# Tuning a nanobody against a Deinococcus RimI-like enzyme

The target is a ribosomal protein S18 acetylase RimI-like enzyme from Deinococcus: MTDAALPPHCTLRSATSSDAALLARFRALMFQDMGAPLEDGTEAFWAAHFSGAVAEGGYRAVIAEVSGEAVACAGLMVFPTIPTPGDPSGRRAHIQGVYTVPEQRGRGLASAVTRAALRLAQAEGIGSANLNASVMGAGVYERMGFTPAKAPEYRLNLREATL

The starting binder is a 122-residue nanobody: EVQLQASGGGFVQPGGSLRLSCAASGSISSLKVVGWFRQAPGKEREFVSAILTRGSDSSYYADSVKGRFTISRDNSKNTVYLQMNSLRAEDTATYYCAPLGVFFRRSGYAYWGQGTQVTVSS

This is the structural model for those sequences.
Amino acid sequence: MTDAALPPHCTLRSATSSDAALLARFRALMFQDMGAPLEDGTEAFWAAHFSGAVAEGGYRAVIAEVSGEAVACAGLMVFPTIPTPGDPSGRRAHIQGVYTVPEQRGRGLASAVTRAALRLAQAEGIGSANLNASVMGAGVYERMGFTPAKAPEYRLNLREATL
Amino acid sequence: EVQLQASGGGFVQPGGSLRLSCAASGSISSLKVVGWFRQAPGKEREFVSAILTRGSDSSYYADSVKGRFTISRDNSKNTVYLQMNSLRAEDTATYYCAPLGVFFRRSGYAYWGQGTQVTVSS
Repeated sequence: MTDAALPPHCTLRSATSSDAALLARFRALMFQDMGAPLEDGTEAFWAAHFSGAVAEGGYRAVIAEVSGEAVACAGLMVFPTIPTPGDPSGRRAHIQGVYTVPEQRGRGLASAVTRAALRLAQAEGIGSANLNASVMGAGVYERMGFTPAKAPEYRLNLREATL
Repeated sequence: EVQLQASGGGFVQPGGSLRLSCAASGSISSLKVVGWFRQAPGKEREFVSAILTRGSDSSYYADSVKGRFTISRDNSKNTVYLQMNSLRAEDTATYYCAPLGVFFRRSGYAYWGQGTQVTVSS
């Protein structure tokens, strides 16, 4: 199913640096939904980050509004890569921060904001995109054409590692 | 590097008010966000309030001070303020101002300056 059929009174827009507080609020709410307590000051810390990152182009976001009120978002980060003949762009998009307020869930908004973010990357000539999907969210992304990675990602905490 | 200096502390009775100032040696908009923090003897430094210093002036407060404290800024004077009302004994602490990222460093440390003492007692 395409996202051409948005819910009634829903519009999509690109975030500007004026949306930094909104993006930080949605990120804080996302963590609260996951049961991850936030230290005081964290939302302010994120708002400051988004203000710079959006203004400078290091973070982009799509915001969904229903009747003029922001209800969902998806973030887009772009990373340099070594170009290949199969993907000469030398860039990869990473989708993150997909969030929909509880009262607007089940209406396809997560898919809509994610697809809009992917279209921004595609319009810039970026050849590939990735994300980390929760178990609950994987079906949404598979219907968009994402496939699971063939090999697991390994992570190392360099702040604590002995090398 | 922009330096921040807190001032305006003092002795006050419970229920009283004080206004703290955080003066910067340069543009506070370059810092993006300035925070107020406090540390009572024998306790860890804790977040009190923060304000964005670039773009909107969105403000943030710890739960323990919401409704009693108000943060504000004047970019033309490169100063951030903390208006503290309805003060309580538990607000007694040394108050510091710093860029917010300084507070969240886990393994590093930052120059915090001397701070300004607020003492609330009858």

The site centres on a target helix carrying A44, F45, A47 and A48, plus the acidic E39–D40–G41 loop before it. Initially, nanobody V33 (CDR1) and L52 (CDR2) cover target A48, while L100 and F104 (CDR3) meet target F45. Framework F47 rests on the loop, and framework Y60 on the helix.

Numbering is sequential along each chain, with no antibody scheme, and all mutations are in the nanobody. Every structure and binding effect here comes from computer modelling, not measurement.

## 1. L100I/S107G

In CDR3, L100 lies against target A44 and F45, while S107 has no lasting contact. This variant is predicted to perform better than the starting design and becomes the current lead.

I100 keeps both partners, and G107 stays out of contact. Binder K32 gains target A48, while binder L52 eases off target A47. Isoleucine's branching or glycine's flexibility may seat the loop better, but their effects can't be separated.

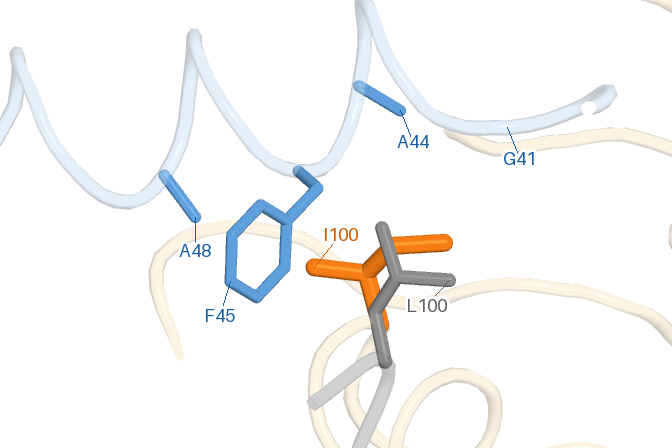
L100I beside target G41, A44, F45 and A48, with the old side chain gray, the new one orange and target residues blue. Each close-up shows one of several predicted models, with close polar atoms joined by dashes; the text goes by what most predictions agree on, which may be fewer bonds.

## 2. S58V/I100F/R106V

S58 (CDR2) grazes target A21, I100 sits on target A44 and F45, and R106 (CDR3) is near the like-charged target R159. Grafting these mutations onto the current lead greatly loosens its predicted grip.

No reliable pose emerges. Phenylalanine may be too bulky at position 100, outweighing any relief of charge repulsion, but there are no contacts to confirm it.

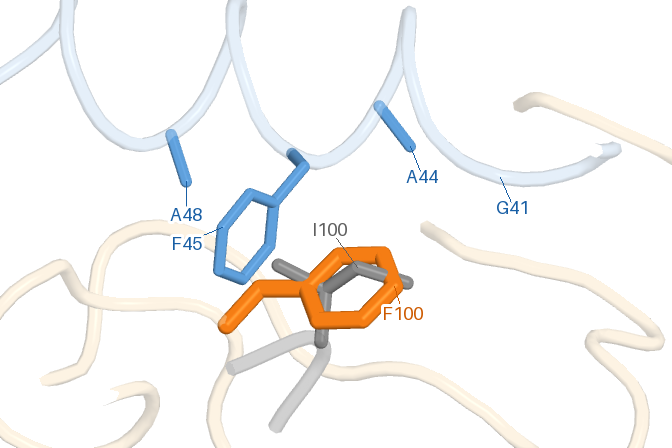
I100F with target G41, A44, F45 and A48.

## 3. S58A/V102G/G107S

S58 just reaches target A21, and neither V102 nor G107 in CDR3 holds a steady contact. The variant is predicted to bind much worse.

Its placement is uncertain, so contacts don't explain the drop. One possibility is that V102 and G107 help set the shape of CDR3.

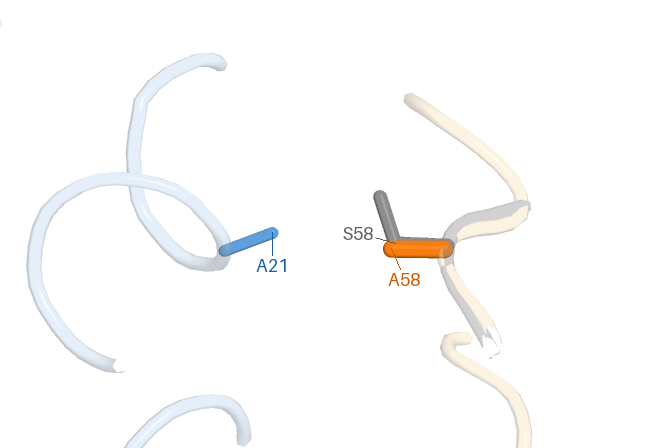
S58A near target A21, with the variant laid onto the earlier design's pose.

## 4. V33I/L52M/F104T

V33 rests on target A48, L52 skims target A21 and A47, and F104 nestles against target E39, G41, T42 and F45. With these mutations, the nanobody is expected to bind less tightly.

I33 adds target A44, M52 settles on target A21, and binder A62 and D63 reach target D40. However, T104 holds no contact and binder I100 loses target A44. Losing the ring that spanned the target's loop and helix is the likeliest cost.

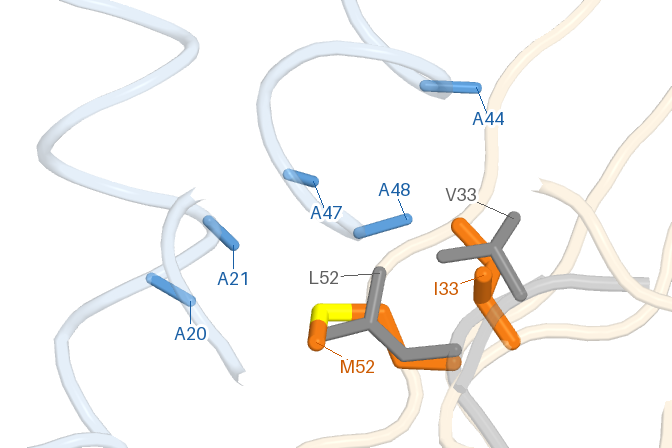
V33I/L52M with target A20, A21, A44, A47 and A48.

## 5. L52M/R54L/S58Y

These CDR2 residues make only glancing contacts: L52 with target A21 and A47, R54 with target S51, and S58 with target A21. Checked in silico, the combination looks like an upgrade, and it becomes the current lead.

M52 and Y58 both press against target A21, while L54 still only brushes target S51. Alanine offers just a methyl group, so a flexible methionine and a broad ring plausibly close a gap, though no single mutation can take the credit.

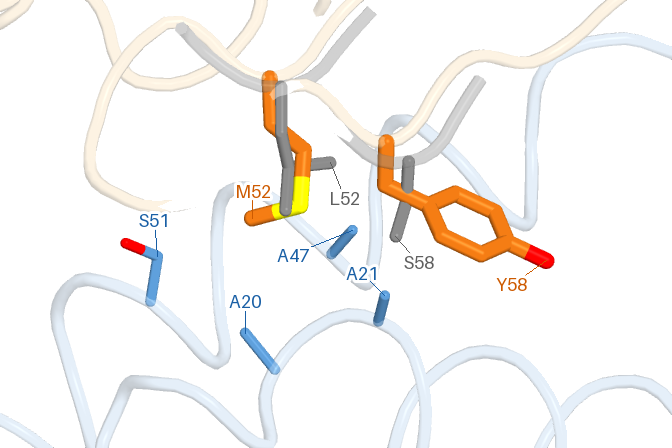
L52M/S58Y with target A20, A21, A47 and S51.

## 6. V33S/F103L

V33 covers target A48, and F103 (CDR3) lightly touches target E39 and D40. Compared with the current lead, predicted binding is far weaker.

S33 hardly reaches target A48, and L103 has no stable contact. Binder K32 loses target A48, binder F104 loses target E39, and binder D63 ends up near the similarly charged target D40. A small polar serine is probably a poor partner for alanine, although the lost ring may also matter.

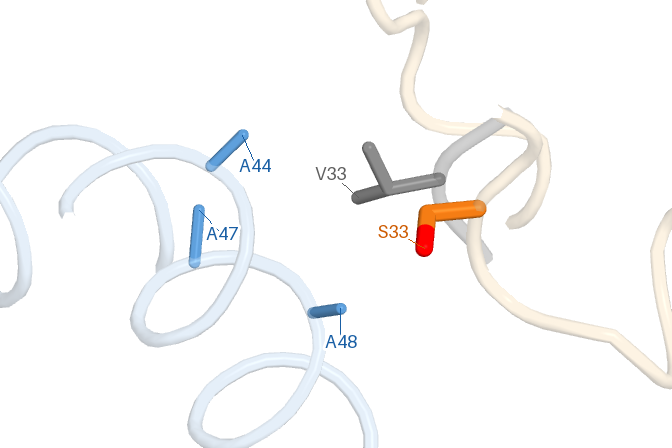
V33S with target A44, A47 and A48.

## 7. L54R/Y58S

L54 brushes target S51 and Y58 leans on target A21, and both revert to their starting residues. The variant is predicted to perform far worse than the current lead.

The nanobody adopts a different pose, with R54 forming a salt bridge to target D40 and S58 out of contact. M52 is still present, so it apparently cannot deliver the gain of design 5 alone.

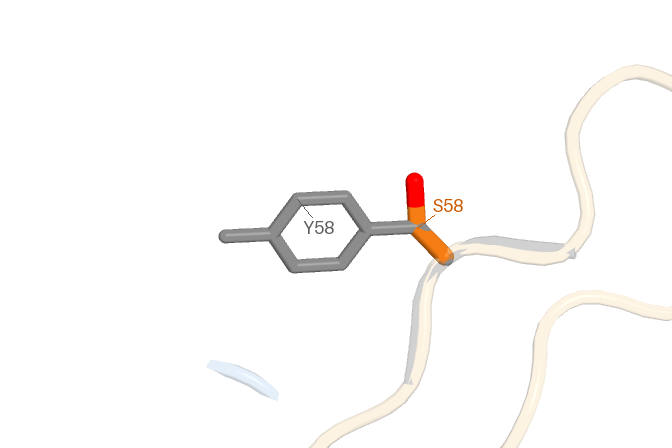
Y58S, with the old binder laid onto the new pose and no target residue close enough to draw.

## 8. K32Y/V33W/R106D

K32 (CDR1) lies along target A48 and G52, and V33 shares target A48. In the current lead, R106 forms a salt bridge with target E39. Adding these mutations sharply loosens the modelled grip.

No convincing pose results. Two large aromatics may crowd the helix, and aspartate would replace attraction to target E39 with repulsion.

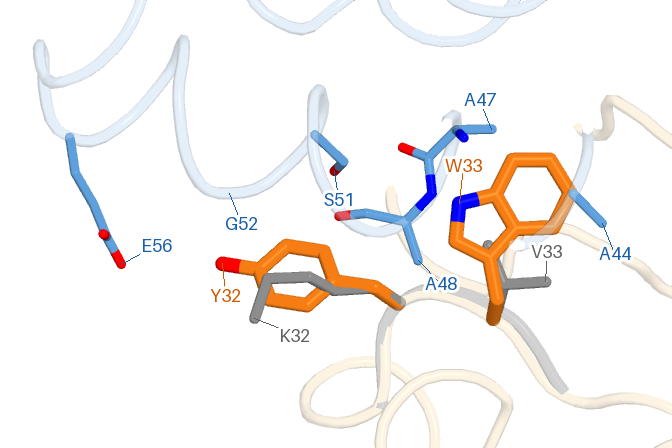
K32Y/V33W laid onto the earlier design's pose, with target A44, A47, A48, S51, G52 and E56.

## 9. G101L/F104H

G101 (CDR3) grazes target F45, while F104 spans target E39, G41, T42 and F45. The variant is computed to bind much worse.

It cannot be placed with confidence. Leucine may not fit where glycine sat, and the smaller, more polar histidine may be a poor substitute for phenylalanine.

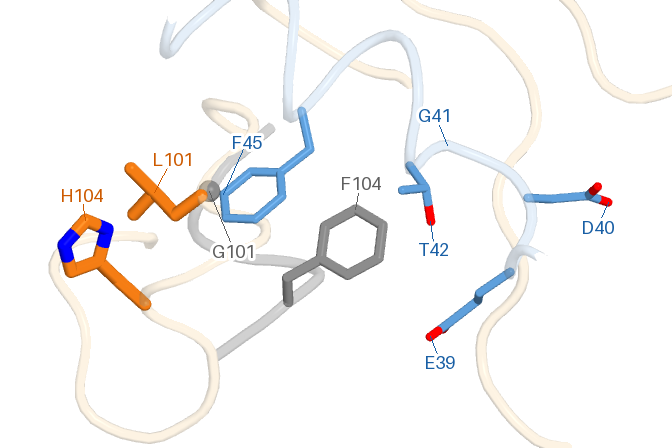
G101L/F104H laid onto the earlier design's pose, with target E39, D40, G41, T42 and F45.

## 10. V33I/I100Y/G101V

V33 contacts target A48, I100 contacts target A44 and F45, and G101 skims target F45. With these mutations, the nanobody is expected to bind far less tightly.

I33 and Y100 keep those partners, and V101 brushes target A48. Y100 also reaches target G41 and hydrogen-bonds to its backbone. Yet binder F104 loses target E39 and G41, and binder K32 loses target A48. The extra bulk seems to displace packing worth more than the new contacts.

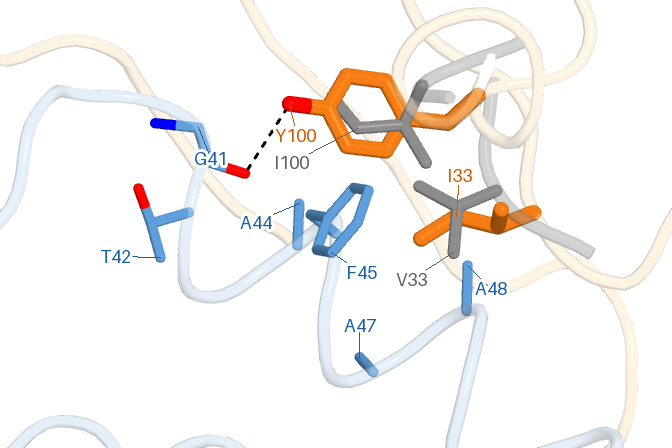
V33I/I100Y with target G41, T42, A44, F45, A47 and A48.

## 11. F104N/R106W

F104 covers the target's loop–helix junction, and R106 pairs with target E39. In silico, this looks like a major downgrade.

Neither new residue holds a contact, and binder K32 slips off target A48. Binder A62 and D63 reach target D40, but that apparently cannot replace the aromatic packing and salt bridge.

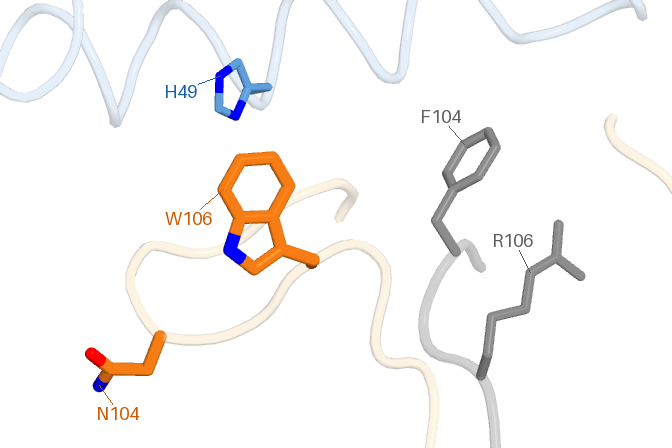
F104N/R106W with target H49, the old binder laid onto the new pose.

## 12. M52I/R105K

M52 rests on target A21, while R105 (CDR3) has no regular partner. Next to the current lead, this design is predicted to be much weaker.

There is no dependable pose to explain why. The shorter, branched isoleucine might lack methionine's reach, though an indirect role for R105 remains possible.

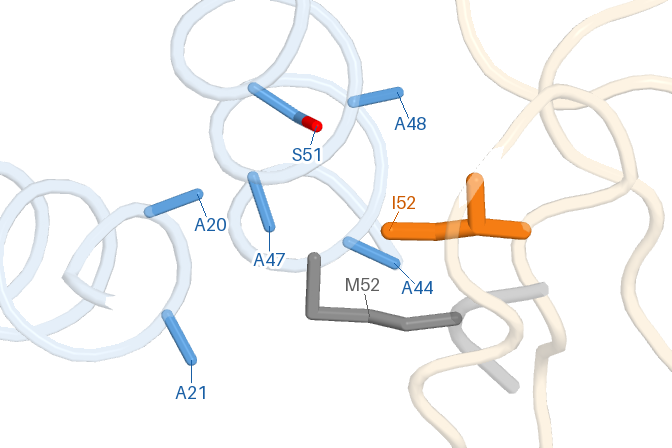
M52I with target A20, A21, A44, A47, A48 and S51.

## 13. Y58G/I100L

Y58 sits against target A21, and I100 against target A44 and F45. The variant's predicted performance is far below the current lead's.

G58 loses contact and the pose shifts. L100 keeps both partners, but binder K32 loses target A48 and binder F104 loses target E39 and G41. As in design 7, removing the tyrosine may release a CDR2 anchor, although it is never removed alone.

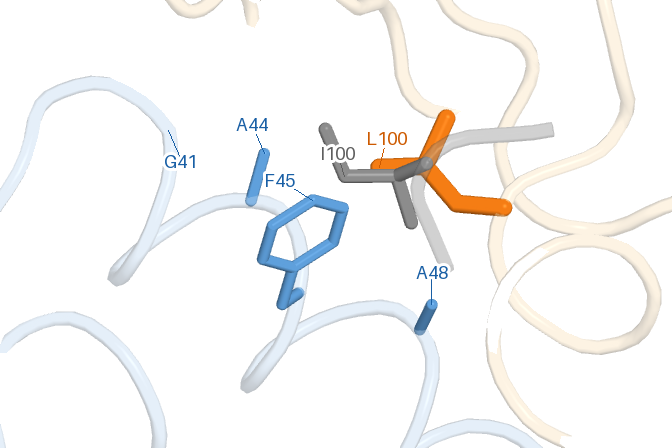
I100L with target G41, A44, F45 and A48.

## 14. M52A/L54R

M52 contacts target A21, and L54 lightly touches target S51. Grafting this pair onto the current lead loosens its predicted grip.

A52 only grazes target A48, and R54 has no steady partner. In the shifted pose, binder Y58 leaves target A21 and binder K32 and V33 lose their packing against target A48, with V33 moving to target F45. Methionine may help hold CDR2 where the tyrosine can engage.

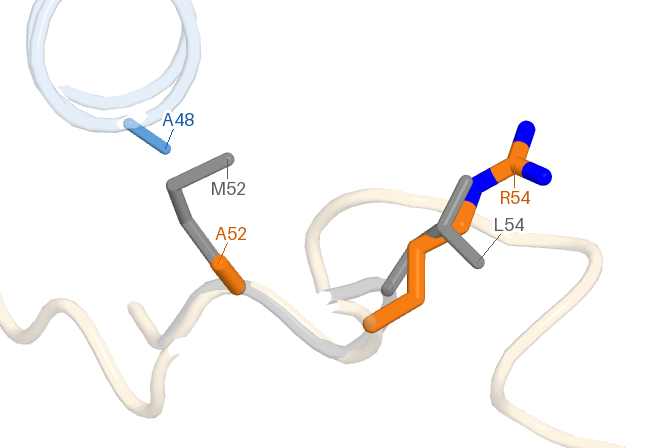
M52A/L54R with target A48, the old binder laid onto the new pose.

## 15. K32Y/G101F

K32 lies over target A48 and G52, and G101 just meets target F45. The variant is predicted to bind much worse.

No trustworthy pose is found. Crowding against the helix is a reasonable guess, consistent with the other designs containing Y32 or a larger residue at 101.

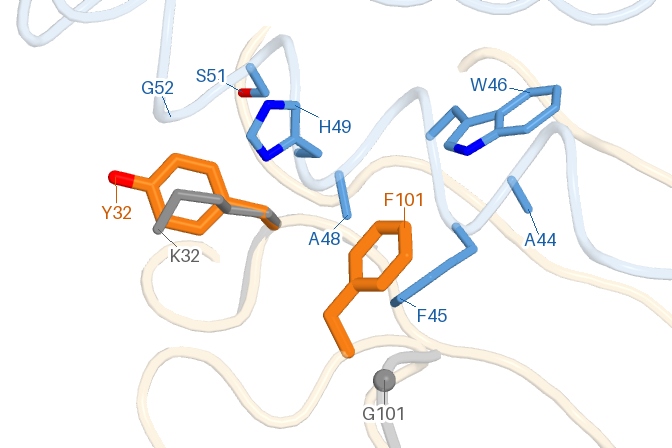
K32Y/G101F laid onto the earlier design's pose, with target A44, F45, W46, A48, H49, S51 and G52.

## What this target wants

The best overall is design 5, which carries L52M/R54L/S58Y/L100I/S107G. It is predicted to bind far better than the start, with moderate confidence in the modelled interface.

Its sequence is: EVQLQASGGGFVQPGGSLRLSCAASGSISSLKVVGWFRQAPGKEREFVSAIMTLGSDYSYYADSVKGRFTISRDNSKNTVYLQMNSLRAEDTATYYCAPIGVFFRRGGYAYWGQGTQVTVSS

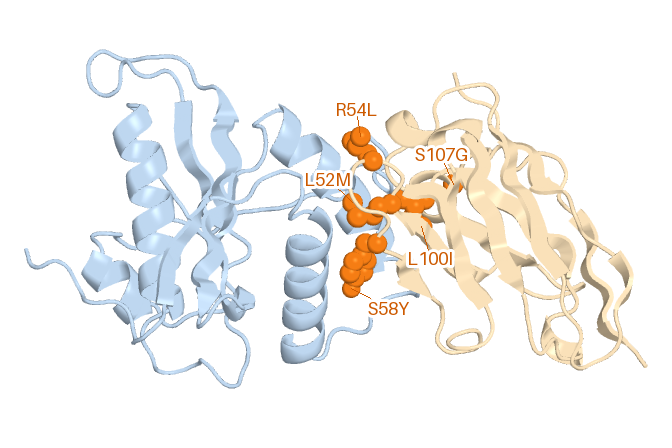
The final complex, with the target pale blue, the binder pale orange and side chains that differ from the start as orange spheres.

The predictions favor closely fitted nonpolar packing over the target's alanine-rich helical surface. In CDR3, that means isoleucine at 100 against target A44 and F45, glycine at 101, and phenylalanine at 104 across the loop–helix junction. Arginine at 106 complements target E39.

In CDR1, they favor lysine at 32 and a compact valine at 33 over target A48. In CDR2, they favor reach, with methionine at 52 and tyrosine at 58 meeting target A21. Framework F47 covers target D40 and G41, and framework Y60 covers target E43 and A44.

They disfavor aromatics at binder positions 32, 33 and 100, added bulk at 101, serine at 33, shorter residues at 52 and 58, and polar replacements at 104. A new hydrogen bond or salt bridge does not rescue the designs that disturb this packing. Because every design changes several residues, these single-position preferences remain inferences.